Student: How does a binder cover a helical surface rich in greasy side chains while also accommodating its charged arginines? That is the problem at this site on glucosyl-3-phosphoglycerate synthase from a Bacillota bacterium.

The target is: MEVSAVIPAYNEEAAIGKTIRALQAVEGINEIIVIDDGSQDRTAQAAREAGAITFSLAANFGKGQALAVGCALSEGDILLLLDADLGDSAREAAALLEPVMAGDADMSIAVFPLTPGEGGFGLVQGLSRWAIKRSGGPLLTQPLSGQRAMKRSVWQELGFGYGFGIETALGMGVHRLGYRVVEVPVAMTHRRTGRDLRGMVHRGRQFVHVLLAILRHWRWLLG

The starting 65-residue minibinder is: MSKLLKLLEEIVEAYKKVMKKAGKEDKEEIKKLFVEFISKFKDEVKDYDDEEAEKFAKKLLKELQ

Computed backbone of the complex, before any changes:
């Protein structure tokens, strides 16, 4: 089975090269595709220099749209969805791939160490977790984790939606369609949202997108 | 209009759309989570002296009890 890594990137010139080089060391990845989501810096150039197949969008359309383009351009049987800012920690993708490549799961979700009760992000995760459980999905500890491996069929059936809510939509639908999901502990690191204004805006947008995922799939809440 | 106020209006609009579709029991849980989120957001807005966003959040919380 062939694996396509798909990386949406927006203004990640400092990290994208390291992320790609770390992925090149992971056995079993057949192509690395970066979707430059309208960056204003040298992101696309850095991705090409590191050896990724790189496509630039005309403007910033958001993570969901960039993923849709990247997955549509990919040819692998397994999709590996990763953030651009993982740097050297992207090597942990090997652990994320293993359950899907072995046929033990249809989707794997990266989980990181959590500090209970951290800020408004915990409330966003709570809404997502509630929606996933209410629609018959798996009980997930980190339902909004963006680092995932999945069979192409999972993406084809569930991998659409708005922006930051796509993770919730995937969770809400996988069990209803008979897919198996596992959470995989990984030592990945990425930029954390803080208590500054940018962090507040980010959490607010995540909350909106989770609500929109619930709206899109409201019939699954009927039981 | 502040960026935080615009964001609050988007959150409320999405919430209202979800509530139109939700069943009776689900409305209670969604409302609980929404009130908790807005309350936390209101407290954080104080750190940025955004009076419009803070007043909007306070008014919203009073209407929802």
């Amino acid at each position: 089975m062939e694996v396509s890594a798909v990386i949406p990137a927006y203004n990640e010139e400092a990290a994208i090269g390291k992320t790609i080089r770390a992925l090149q060391a992971v056995e079993g990845i057949n192509e690395i595709i970066v979707i430059d989501d309208g960056s204003q810096d040298r992101t696309a150039q850095a991705a090409r220099e590191a050896g990724a197949i790189t496509f630039s969008l005309a403007a910033n359309f958001g993570k969901g749209q960039a993923l849709a383009v990247g997955c549509a351009l990919s040819e692998g049987d397994i999709l590996l969805l990763l953030d651009a800012d993982l740097g050297d920690s992207a090597r942990e993708a090997a652990a994320l791939l293993e359950p899907v490549m072995a046929g033990d799961a249809d989707m794997s979700i990266a989980v990181f160490p959590l500090t209970p009760g951290e800020g408004g992000f915990g409330l966003v995760q709570g809404l997502s977790r509630w929606a996933i459980k209410r629609s018959g999905g798996p009980l997930l500890t980190q339902p909004l984790s963006g680092q995932r491996a999945m069979k192409r069929s999972v993406w084809q059936e569930l991998g659409f939606g708005y922006g930051f809510g796509i993770e919730t939509a995937l969770g809400m639908g996988v069990h209803r369609l008979g897919y198996r999901v596992v959470e995989v502990p990984v030592a990945m690191t990425h930029r954390r949202t803080g208590r500054d204004l940018r962090g507040m805006v980010h959490r607010g947008r995540q909350f909106v997108h989770v609500l929109l995922a619930i709206l899109r799939h409201w019939r699954w809440l009927l039981g | 209009m502040s960026k935080l106020l615009k964001l609050l209006e988007e959150i409320v609009e999405a919430y209202k759309k979800v509530m139109k579709k939700a069943g009776k029991e689900d409305k209670e849980e969604i409302k609980k989570l929404f009130v908790e989120f807005i309350s936390k957001f209101k407290d954080e807005v104080k750190d940025y002296d955004d009076e419009e966003a803070e007043k909007f959040a306070k008014k919203l919380l009073k209407e929802l009890q």

Tutor: It lays two helices against the site. All structures here are computed, and each outcome reflects a model's rating of the interface rather than a measurement.

Student: Binder K21 touches target W218, and binder E36 touches target L123. What would you anticipate from K21Y with E36M?

Tutor: A decline in predicted binding, so the start remains the running best. The design has no reliable placement on the target, leaving the cause unclear.

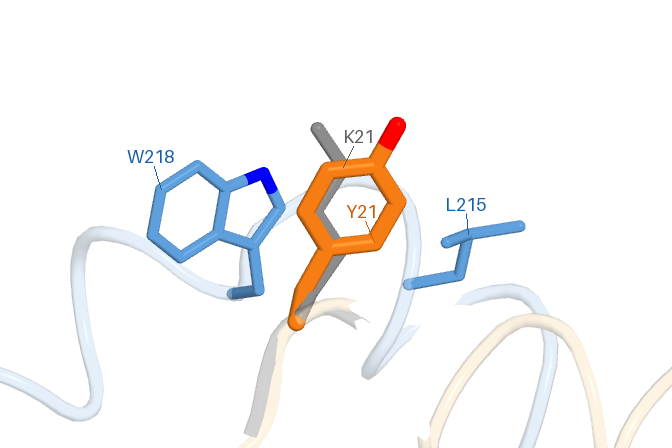
Binder mutation K21Y is shown with target L215 and W218, with the old side chain gray, the new one orange and target residues blue. Dashes in these pictures mark polar contacts in a single prediction; only those that persist from model to model count as bonds in the text.

Student: Binder L7 lies against target V201, G204 and R205, while binder D47 has no steady partner. How would you categorise L7P with D47P?

Tutor: Affinity-reducing, in the prediction, with no dependable bound structure. Both positions are helical, and proline lacks the backbone NH a helix needs, so either mutation could disturb the fold.

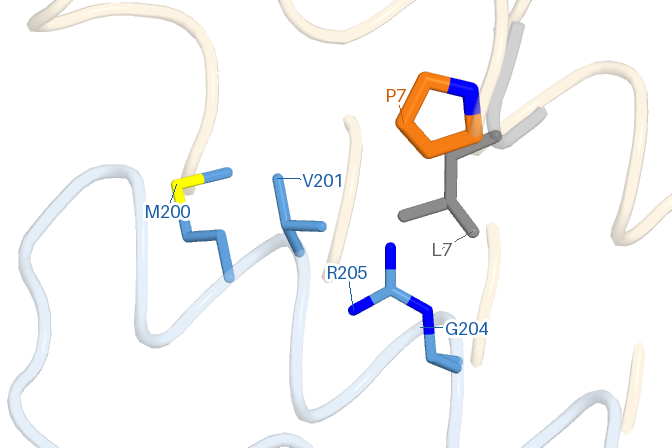
Binder L7P is shown with target M200, V201, G204 and R205.

Student: Binder F41, in helix 2, rests on target M200. Is binding better after F41W, or not?

Tutor: Predicted to be far better, and this becomes the running best. W41 still meets M200, so the partner alone doesn't explain the gain. The larger ring may bury more nonpolar surface.

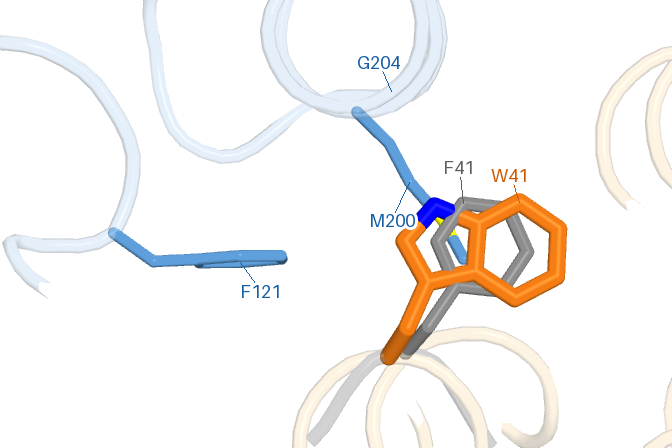
Binder F41W is shown with target F121, M200 and G204.

Student: Binder E29 touches target W130. Binder E44 touches target F121 and M200 and forms a salt bridge with R203. What would you expect from E29R with E44D?

Tutor: A large predicted decline, without a trustworthy placement. Arginine reverses one charge and aspartate shortens the reach of the other, and either might be responsible.

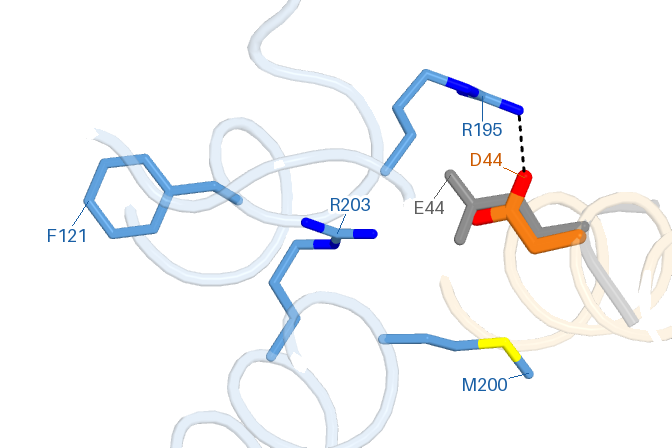
Binder E44D is shown with target F121, R195, M200 and R203.

Student: How would you classify E44Q alone, which alters that same partner of target R203?

Tutor: Strongly affinity-reducing, as modelled. Q44 still touches target F121 and M200, but the salt bridge is gone. Glutamine is about the size of glutamate, which points to the charge as what matters.

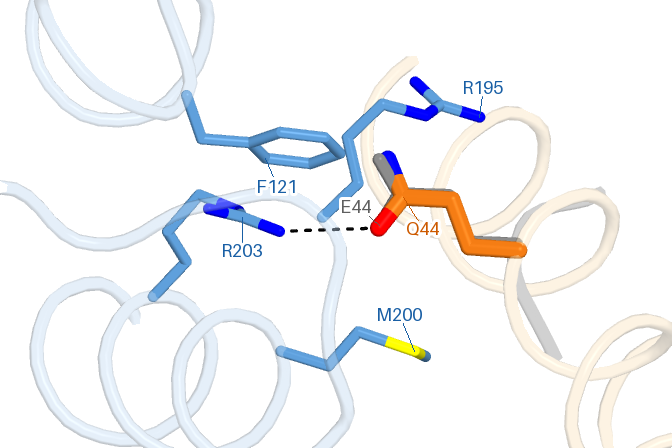
Binder E44Q is shown with target F121, R195, M200 and R203.

Student: Binder K40 leans on target F121 and L123. Does K40N improve binding?

Tutor: No, it's predicted to be worse. N40 keeps only L123, and binder E10 loses a salt bridge to target R205. Lysine's long carbon chain may cover this greasy patch better than a short amide.

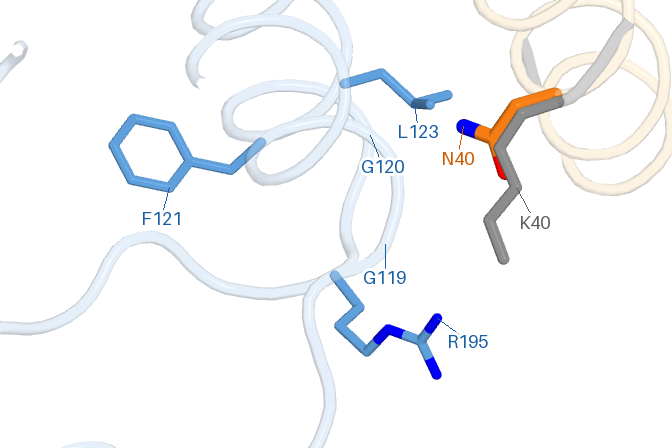
Binder K40N is shown with target G119, F121, L123 and R195.

Student: Binder V18 meets target L211, I214 and L215, and binder F37 meets target F121, V124 and F207. What outcome would V18I with F37L have?

Tutor: A steep fall in predicted binding, with the bound arrangement uncertain. Both positions stay hydrophobic, so shape may matter, though neither mutation is isolated.

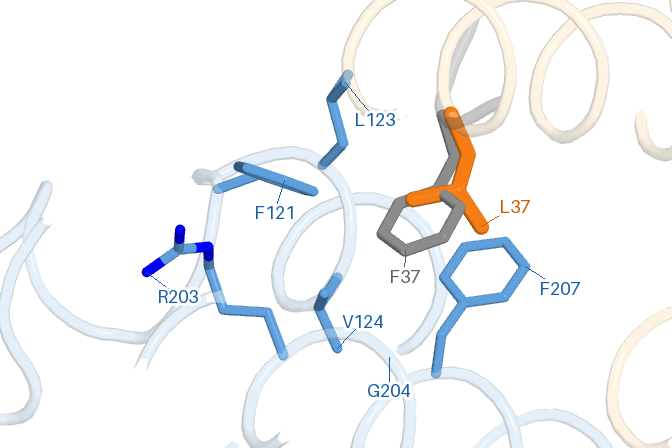
Binder F37L, laid onto the earlier design's pose, is shown with target F121, V124 and F207.

Student: Binder D26 and I30 both touch target W130, and D26 has a salt bridge to target R134. Which category fits D26Y with I30L?

Tutor: Strongly affinity-enhancing, by prediction, and both join W41 in the running best. Y26 lies against target W130, R134 and L221 and hydrogen bonds to the L221 backbone, while L30 keeps W130. Binder E29 gains a hydrogen bond to W130 and a salt bridge to R134, though binder E10 loses its bridge to target R205. The pair plausibly widens coverage while R134 still has an acidic partner.

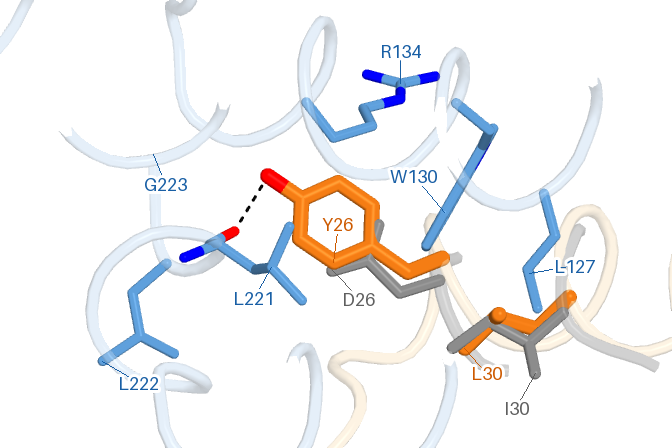
Binder D26Y and I30L are shown with target W130, R134 and L221.

Student: In helix 1, binder K3 touches target V201, and binder L7 touches target V201, G204 and R205. Is binding better after K3E with L7V?

Tutor: Better, yes, in the prediction, and both carry forward. E3 keeps V201 and forms a salt bridge with R205, as binder E10 does again. V7 retains G204 and R205. Binder F37 gains target G204, while binder Y26 loses its backbone hydrogen bond and binder F34 loses target F207. Acids around R205 may explain the gain, but the smaller valine could contribute.

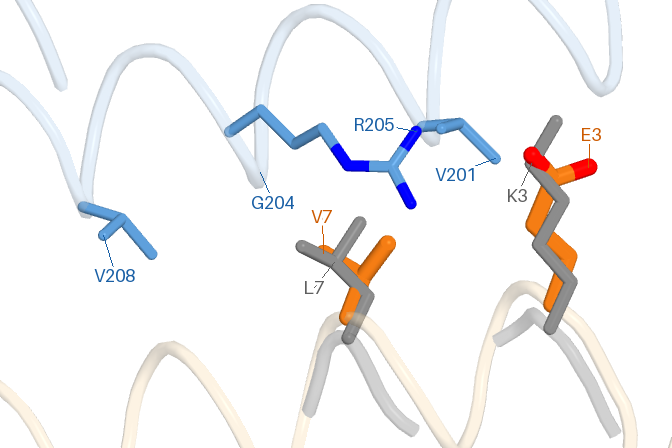
Binder L7V and K3E are shown with target V201, G204, R205 and V208.

Student: Binder E3 now pairs with target R205, and binder I11 sits against target G204, F207 and V208. What would you anticipate from E3V with I11P?

Tutor: A large decline in computed binding, and no convincing placement. Removing the acid and putting proline inside helix 1 are both plausible causes.

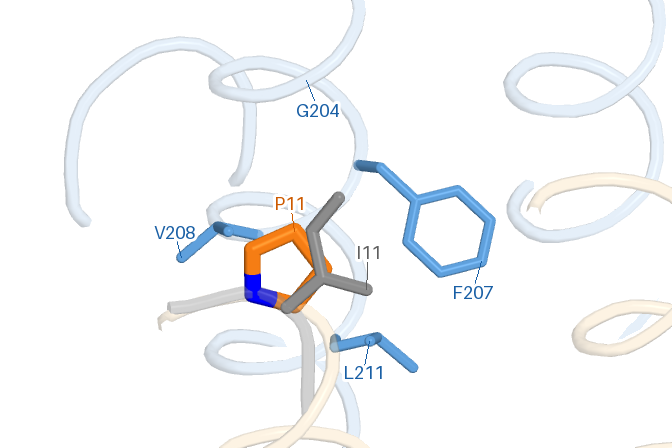
Binder I11P is shown with target G204, F207, V208 and L211.

Student: Binder L33 contacts target L127 and W130. How would you categorise L33Q?

Tutor: Affinity-reducing, as predicted. Q33 keeps both neighbours and adds a hydrogen bond to the L127 backbone. That bond probably fails to repay the cost of stripping water from an amide in greasy surroundings.

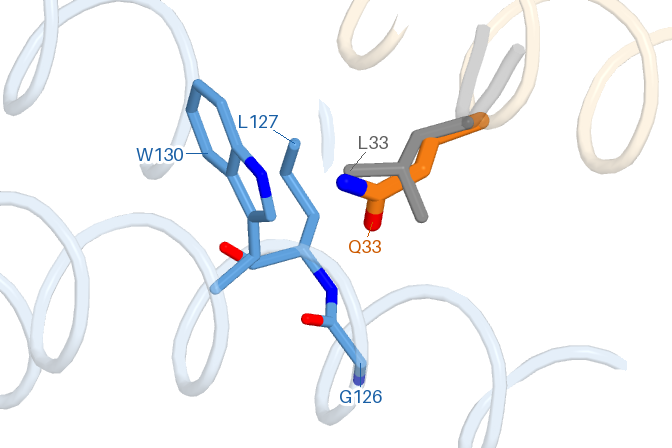
Binder L33Q is shown with target G126, L127 and W130.

Student: Binder E44 touches target M200 and pairs with R203. Is binding better after E44L, or not?

Tutor: It's predicted to be far worse. L44 keeps M200 but cannot form the salt bridge, and binder V45 loses its M200 contact. As with glutamine, the missing charge is the likely reason.

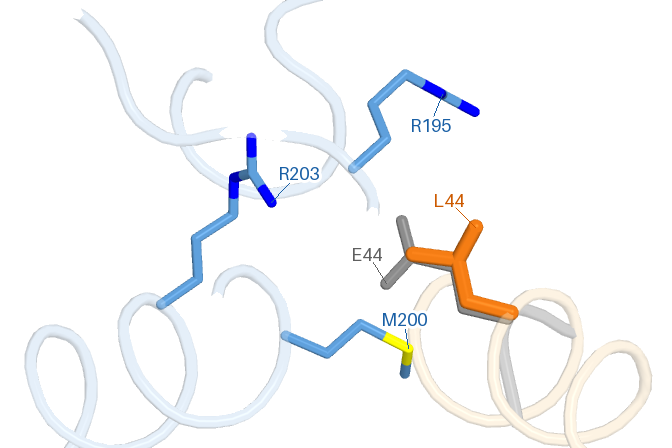
Binder E44L is shown with target R195, M200 and R203.

Student: With binder L30 on target W130, and binder E44 on target M200 and R203, what would L30F with E44W do?

Tutor: Predicted binding drops sharply, and the new contacts cannot be read reliably. This fits a need for the acid at 44, although F30 may also hurt.

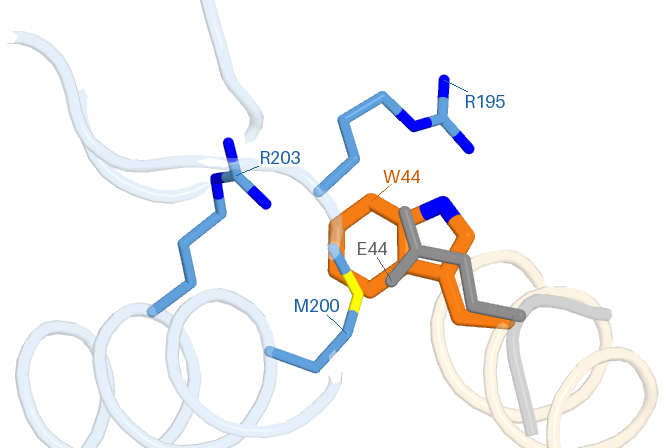
Binder E44W is shown with target R195, M200 and R203.

Student: Binder Y15 only grazes target L211, and binder V45 contacts target M200. How does Y15L with V45I classify?

Tutor: Strongly affinity-reducing, in the model. L15 settles against L211, but I45 hardly reaches M200. Binder I11 loses target G204, and binder Y48 loses its hydrogen bond to the target's D196 backbone. The interface may shift, through either mutation.

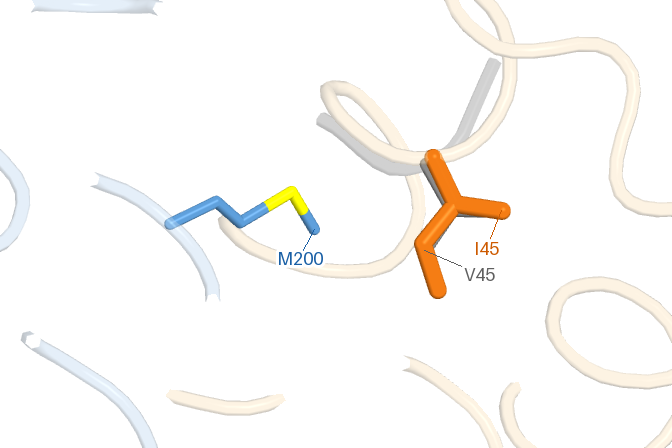
Binder V45I is shown with target M200.

Student: Binder Y26 covers target W130, R134 and L221, and binder W41 now meets target M200 and G204. Is binding better after the reversions Y26D and W41F?

Tutor: No, much worse by prediction. D26 regains the R134 salt bridge but misses L221, and F41 keeps only M200. Binder E29 loses its bonds to W130 and R134. The large rings seem useful, though their shares cannot be separated here.

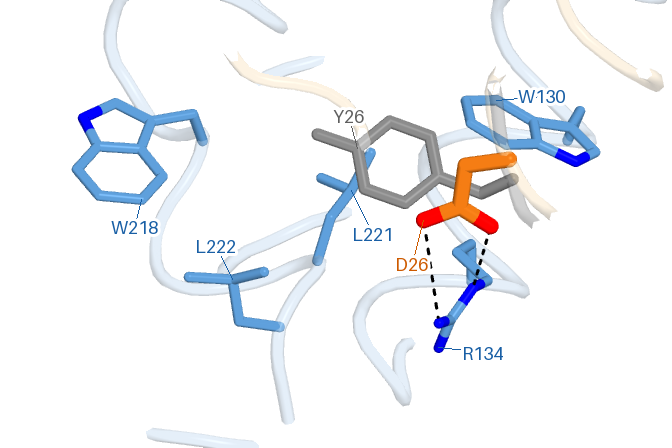
Binder Y26D is shown with target W130, R134 and L221.

Student: Binder K21 rests on target W218, and binder E25 just brushes target R134. What would you expect from K21L with E25D?

Tutor: A large predicted decline. L21 touches target L215 as well as W218, D25 still only skims R134, and binder F37 loses target G204. These small changes don't readily explain so big a loss.

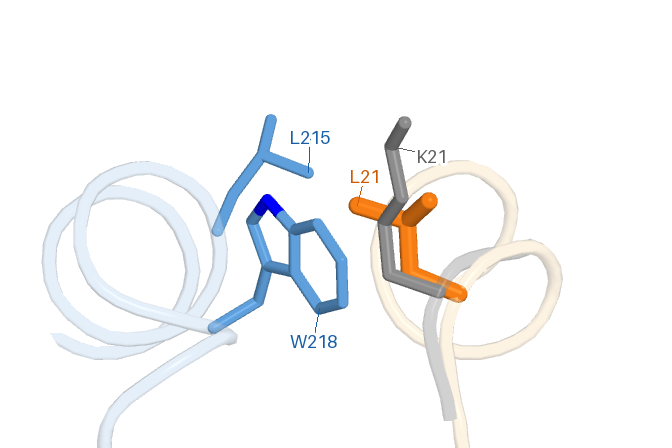
Binder K21L is shown with target L215 and W218.

Student: Binder E29 bonds to target W130 and R134. Binder Y48 lies against target D196, L197 and M200 and hydrogen bonds to the backbone of R195, D196 and L197. How would you categorise E29R with Y48L?

Tutor: Strongly affinity-reducing, as computed. R29 still touches W130 but loses the hydrogen bond and salt bridge. L48 touches D196 and M200 but has no hydroxyl for the backbone. Either loss could matter, as could repulsion between R29 and target R134.

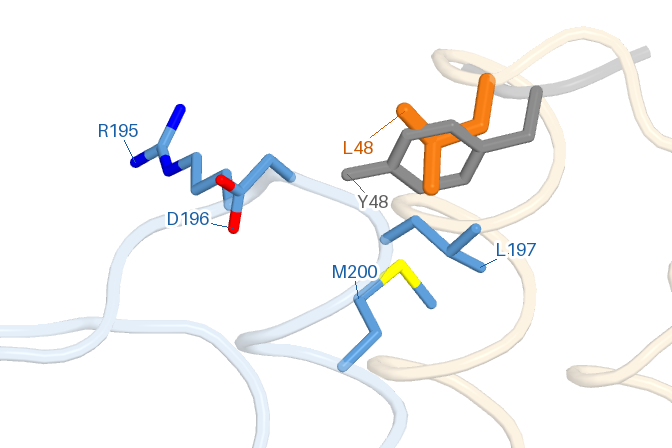
Binder Y48L is shown with target R195, D196, L197 and M200.

Student: Which design comes out best overall?

Tutor: The one carrying K3E, L7V, D26Y, I30L and F41W. It is predicted to bind far better than the start, with a confidently modelled interface.

Its sequence is: MSELLKVLEEIVEAYKKVMKKAGKEYKEELKKLFVEFISKWKDEVKDYDDEEAEKFAKKLLKELQ

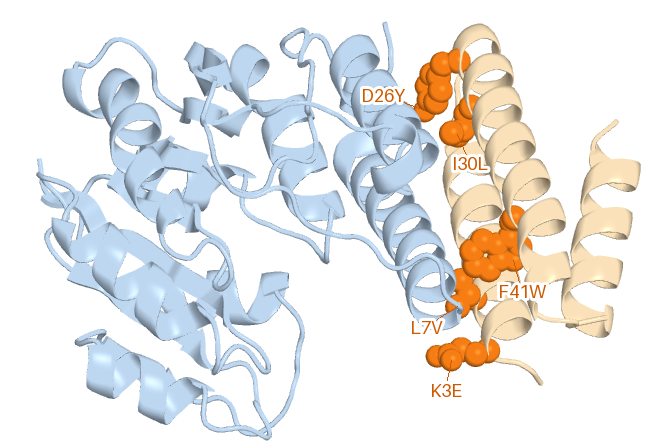
The whole final complex is shown with the target pale blue, the binder pale orange and side chains that differ from the start as orange spheres.

Student: So what does this target want from a binder?

Tutor: The predictions favor a hydrophobic face with acids placed at the target's arginines. Binder L4, V7, I11, A14 and V18 follow the target helix from L197 to L215, and binder F37 reaches target L123, G204 and F207. Single mutations give the clearest preferences: tryptophan at 41 against target M200, glutamate at 44 for target R203, leucine at 33 against target L127 and W130, and lysine over asparagine at 40.

Support is less direct for binder Y26, L30 and E29 around target W130 and R134, binder E3 and E10 at target R205, and binder Y48 on the target backbone, since it comes from paired mutations or contacts alone. The predictions argue against proline in the helices, removing those acids, shrinking the interface aromatics, and trading a well-placed hydrophobic side chain for a polar one merely to gain a hydrogen bond.